Scientist: The target is an ACT domain-containing protein from Pseudonocardia: MTAALLPAPTAPDVPEMPDHMSVTVAVTGGLDGVQRVVTLLRGRGYPVRGLTADLADDDTGALGVRLPLTAEEAELLVARLHRLPAVLHATVG

The starting antibody Fv is: VH: QVQLVQSGAEVKKPGASVKVSCKAFGYTFTDDFIHWVRQAPGQGLEWVGWIQPGSGDTNYAQKFQGRVTMTRDTSISTAYMELSRLRSDDTAVYYCARGKYYDGFFSIWGQGTMVTVSS VL: DIQMTQSPSSVSASVGDRVTIACRASESVDNEVNWYQQRPGKAPQLLIYAVSFLRSGVPSRFSGSGSGTDFTLTINSLQPEDFATYYCQQDNRWPSTFGGGTKLEIK

Where do they meet?

Colleague: At a mostly helical target site spanning Arg42 to Pro47 and Leu69 to Arg83. HC and LC mark the antibody's heavy and light chains, each numbered sequentially. Every structure and binding effect here is computed, not measured.

Scientist: What does the replacement HC D103S do?

Colleague: Its predicted effect is negative. In CDR-H3, Asp103 forms a salt bridge with target Arg80, though it sits near the similarly charged target Glu73. The serine variant cannot be placed reliably, so blaming the missing charge is an inference. The start remains our baseline.

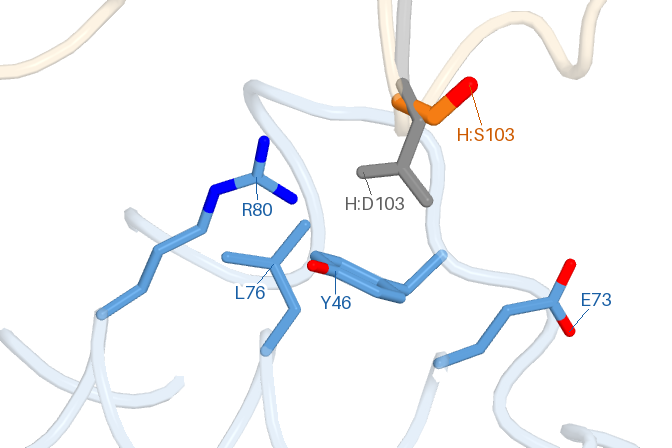
HC D103S on the earlier pose, with the old side chain gray, the new orange, and target residues including Glu73 and Arg80 blue. The close-ups each come from a single predicted structure, whose polar contacts are dashed; some don't hold up in repeat predictions, and the text doesn't count them.

Scientist: And HC G26N with LC Y49T and LC F53G?

Colleague: That is predicted to be very damaging. LC Tyr49 and Phe53 lie against target Leu76, with Phe53 also reaching target Ala79, while HC Gly26 has no stable contact. Stripping both rings may uncover that hydrophobic patch, but no dependable structure emerges, and the replacements cannot be judged separately.

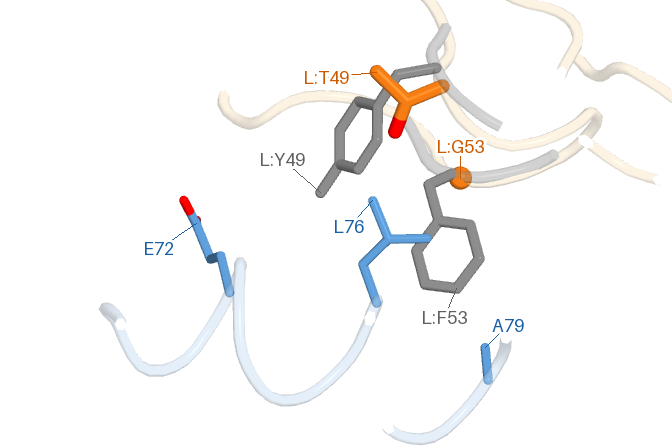
LC F53G and Y49T on the earlier pose, beside target Glu72, Leu76 and Ala79.

Scientist: What about HC G99E, HC Y102F and LC F53H?

Colleague: Together they are expected to reduce affinity sharply. HC Tyr102 nestles among target Arg44 to Pro47, Leu69 and Glu73, and LC Phe53 covers the hydrophobic patch. HC Gly99 makes no consistent contact. The variant's placement is uncertain, as is the culprit.

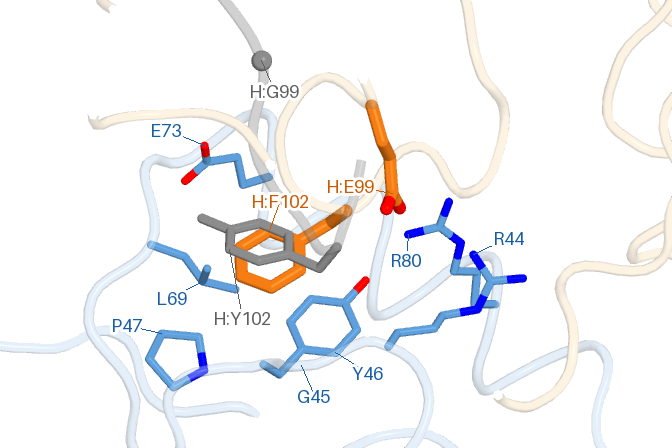
HC Y102F and G99E with target Arg44, Tyr46 and Glu73.

Scientist: How does LC N31I fare?

Colleague: It is predicted to be advantageous and becomes the baseline. In CDR-L1, Asn31 touches only target Arg83, whereas isoleucine also reaches target Ala79 and Arg80. A nonpolar side chain plausibly suits alanine and the arginines' hydrocarbon stems. CDR-H3 loses some packing, but HC Asp103 also escapes its closeness to target Glu73.

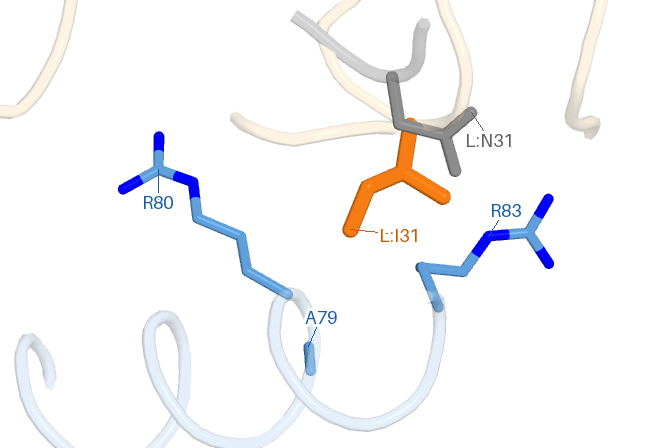
LC N31I with target Ala79, Arg80 and Arg83.

Scientist: Then LC D30A, I31T and E32G?

Colleague: The predicted effect is strongly negative. LC Asp30 pairs with target Arg83, and LC Glu32 with target Arg44 and Arg80. This trial removes both charges and shrinks the isoleucine between them. No convincing complex results, and any of those losses could contribute.

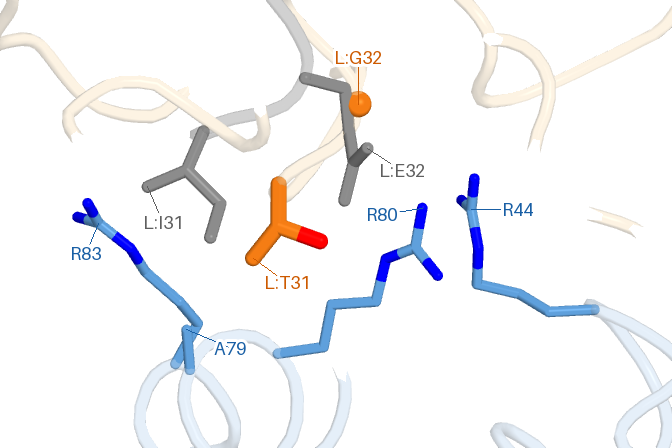
LC I31T and E32G with target Arg44, Ala79, Arg80 and Arg83.

Scientist: What happens with HC Y102F alone?

Colleague: It is expected to enhance affinity, and is carried forward. The hydroxyl's hydrogen bond to target Glu73 goes, while ring packing and backbone hydrogen bonds persist. As the antibody shifts, HC Lys100 gains a salt bridge to that glutamate and HC Asp103 loses its bridge to target Arg80. Perhaps removing the hydroxyl frees the glutamate for a charged partner.

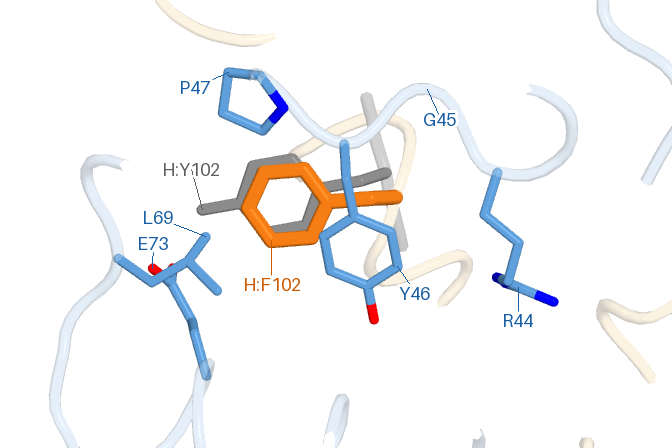
HC Y102F, with the old binder laid onto the new pose, near target Tyr46, Pro47, Leu69 and Glu73.

Scientist: And LC F53L?

Colleague: It is predicted to be severely damaging. This CDR-L2 phenylalanine now rests on target Glu75, Leu76 and Ala79. Leucine holds no lasting contact, and the antibody moves. Hydrophobicity alone seems insufficient here.

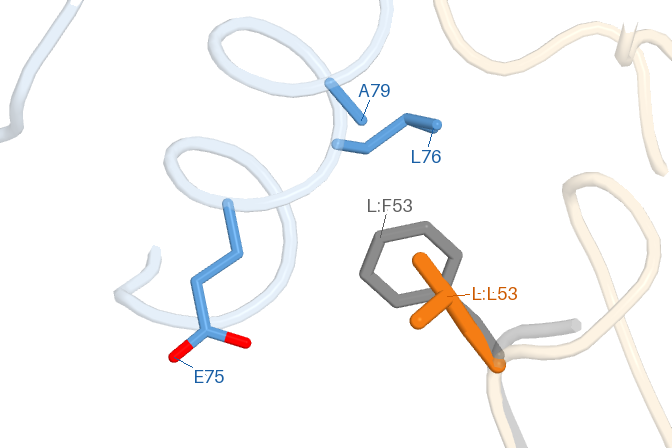
LC F53L with target Glu75, Leu76 and Ala79.

Scientist: What of HC G104T?

Colleague: The predicted effect is large and negative. Glycine grazes target Arg44, and threonine finds no stable partner. Neighboring HC Asp103 loses backbone hydrogen bonds to target Arg44 and Arg80, despite regaining a salt bridge to the latter. The loop may need glycine's small size or backbone freedom.

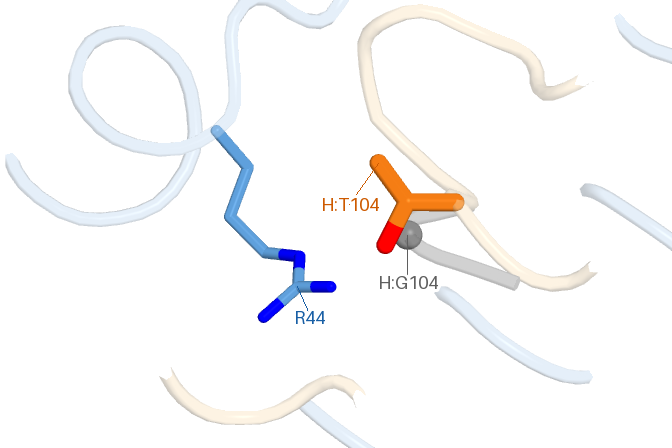
HC G104T with target Arg44.

Scientist: How about LC F53P?

Colleague: It is expected to reduce affinity. Proline gives up the ring's contacts, and LC Tyr49 also comes off target Leu76, possibly because proline constrains the loop.

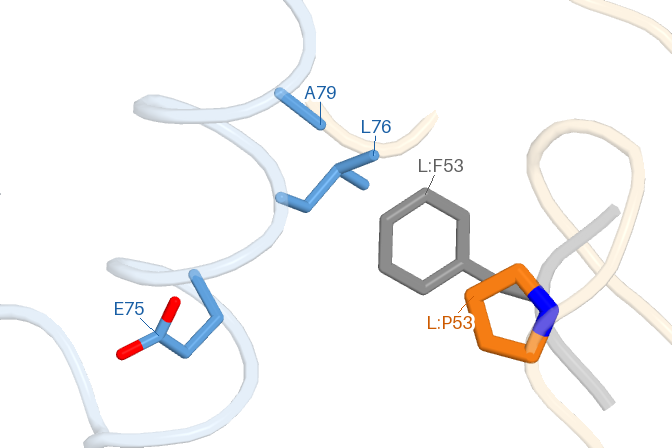
LC F53P with target Glu75, Leu76 and Ala79.

Scientist: And LC D91T?

Colleague: It is predicted to be tolerated, without gain, so the baseline stays. This CDR-L3 position keeps its backbone hydrogen bond to target Arg44 but loses the salt bridge. That charge may be dispensable because LC Glu32 pairs with the same arginine.

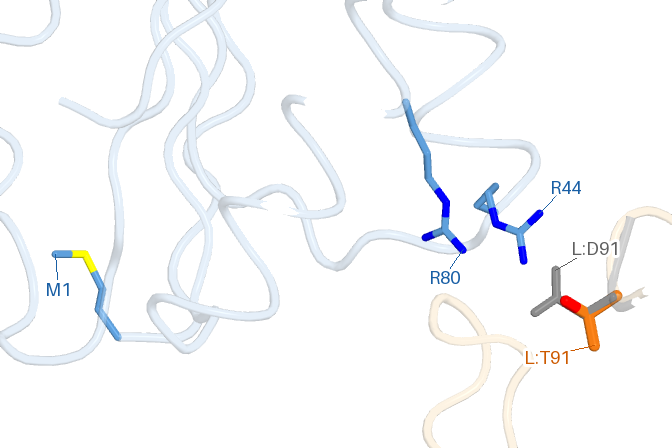
LC D91T with target Met1, Arg44 and Arg80.

Scientist: What comes of HC K100R, Y101F and D103S together?

Colleague: Their predicted effect is negative. HC Arg100 retains the salt bridge to target Glu73 and adds packing, while the ring at HC 101 moves from target Arg44 to Gly45. HC Ser103 keeps a backbone hydrogen bond to target Arg80 but not Arg44. This trial alone cannot assign blame.

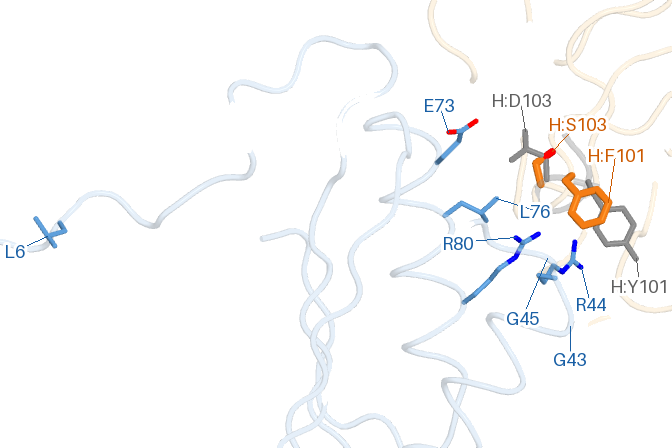
HC D103S and Y101F with target Arg44, Gly45, Glu73 and Arg80.

Scientist: And HC K100R and Y101F with LC V33L?

Colleague: Here the predicted effect is positive, and all three join the baseline. The complex rearranges, with HC Phe101 settling against target Tyr46, Pro47, Leu69 and Glu73, partly displacing HC Phe102. HC Arg100 still pairs with target Glu73, and HC Asp103 now bridges target Arg44 and Arg80. LC Leu33, like valine, has no steady contact. The contrast with the previous trial could reflect that leucine, the retained aspartate, or both.

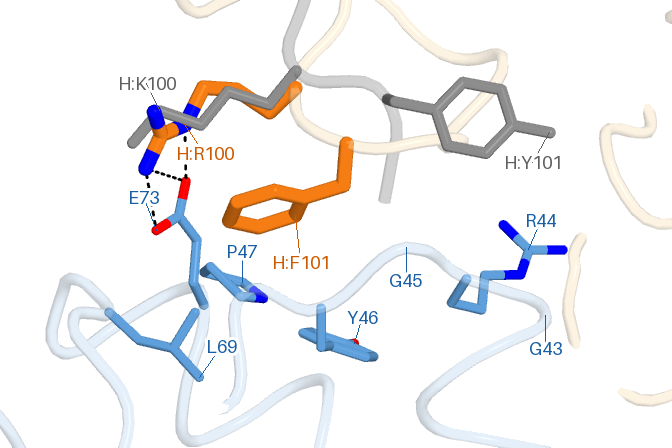
HC Y101F and K100R with target Tyr46, Pro47, Leu69 and Glu73.

Scientist: What does HC D103S do on this baseline?

Colleague: It is predicted to be damaging. Both salt bridges give way to a backbone hydrogen bond with target Arg80, and HC Phe102 reclaims target Tyr46, Pro47 and Leu69 from HC Phe101. Serine has been disfavored in each setting, suggesting that a negative charge suits these arginines.

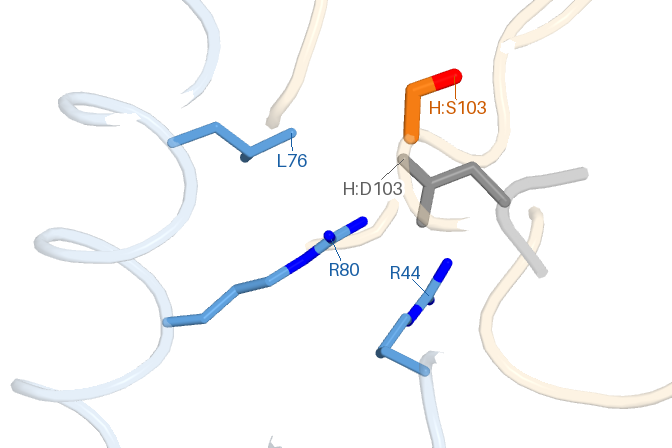
HC D103S with target Arg44, Leu76 and Arg80.

Scientist: And LC S56N?

Colleague: The predicted effect is neutral, so serine stays. It only brushes target Glu72, whereas asparagine gains a backbone hydrogen bond there. Such a bond at the rim may merely replace one to water.

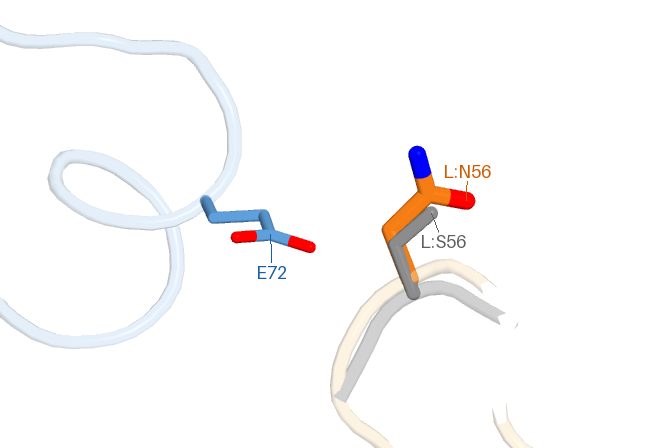
LC S56N with target Glu72.

Scientist: How does LC F53Q compare?

Colleague: It is predicted to be tolerated, but is not adopted. Packing against target Glu75 and Ala79 dwindles to a glancing touch on the glutamate, while LC Ser56 gains a backbone hydrogen bond to target Glu72. The contacts don't clearly explain why glutamine fares differently from leucine and proline, though the baseline has changed.

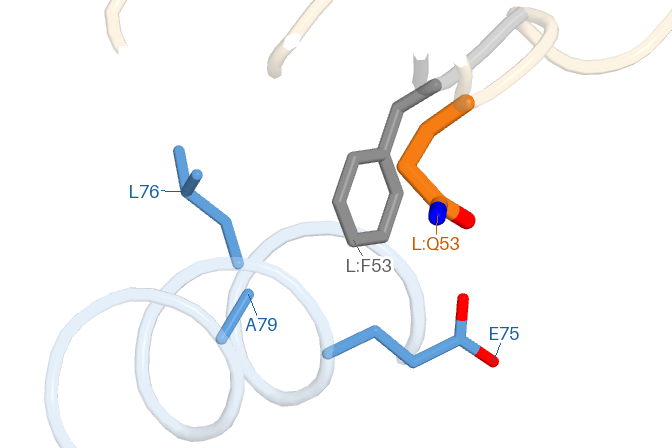
LC F53Q with target Glu75, Leu76 and Ala79.

Scientist: What about LC I31M?

Colleague: Affinity is expected to stay about the same, and isoleucine remains. Methionine covers the same target Ala79, Arg80 and Arg83, so either nonpolar shape appears to serve.

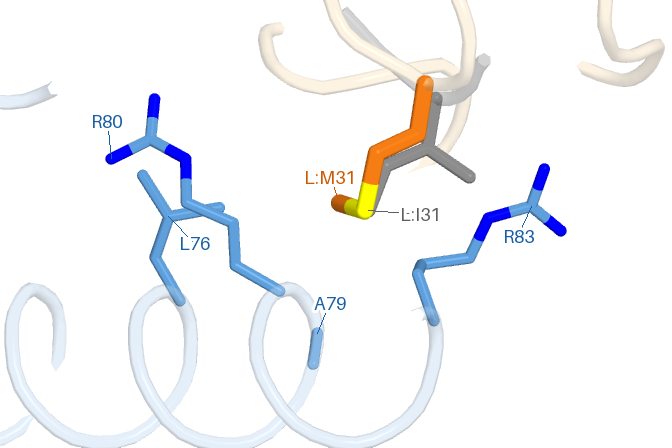
LC I31M with target Leu76, Ala79, Arg80 and Arg83.

Scientist: Which design is best overall?

Colleague: The one carrying HC K100R, Y101F and Y102F with LC N31I and V33L. Together these are expected to enhance affinity greatly over the start, and the interface is confidently modelled. Its sequence is: VH: QVQLVQSGAEVKKPGASVKVSCKAFGYTFTDDFIHWVRQAPGQGLEWVGWIQPGSGDTNYAQKFQGRVTMTRDTSISTAYMELSRLRSDDTAVYYCARGRFFDGFFSIWGQGTMVTVSS VL: DIQMTQSPSSVSASVGDRVTIACRASESVDIELNWYQQRPGKAPQLLIYAVSFLRSGVPSRFSGSGSGTDFTLTINSLQPEDFATYYCQQDNRWPSTFGGGTKLEIK

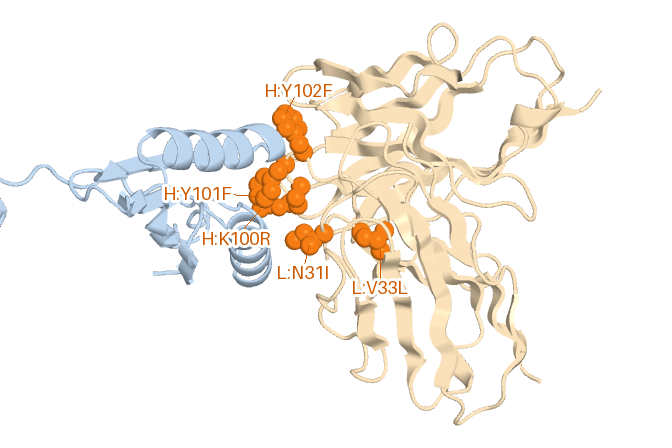
The final complex, with the target pale blue, the binder pale orange and side chains that differ from the start as orange spheres.

Scientist: So what does this target want from a binder?

Colleague: The predictions favor acidic side chains facing target Arg44, Arg80 and Arg83. The evidence is clearest for HC Asp103, since LC Asp30 and Glu32 are tested only in combination. They also favor phenylalanines at HC 101 and 102 around the target's Gly45 to Pro47 loop, a positive charge at HC 100 opposite target Glu73, and isoleucine or methionine at LC 31. The rings of HC Phe105 and LC Tyr49 cover target Leu76.

They disfavor serine at HC 103, threonine in place of HC Gly104, and leucine or proline at LC 53, where phenylalanine serves and glutamine is tolerated in the final setting. LC 56 and 91 appear more forgiving.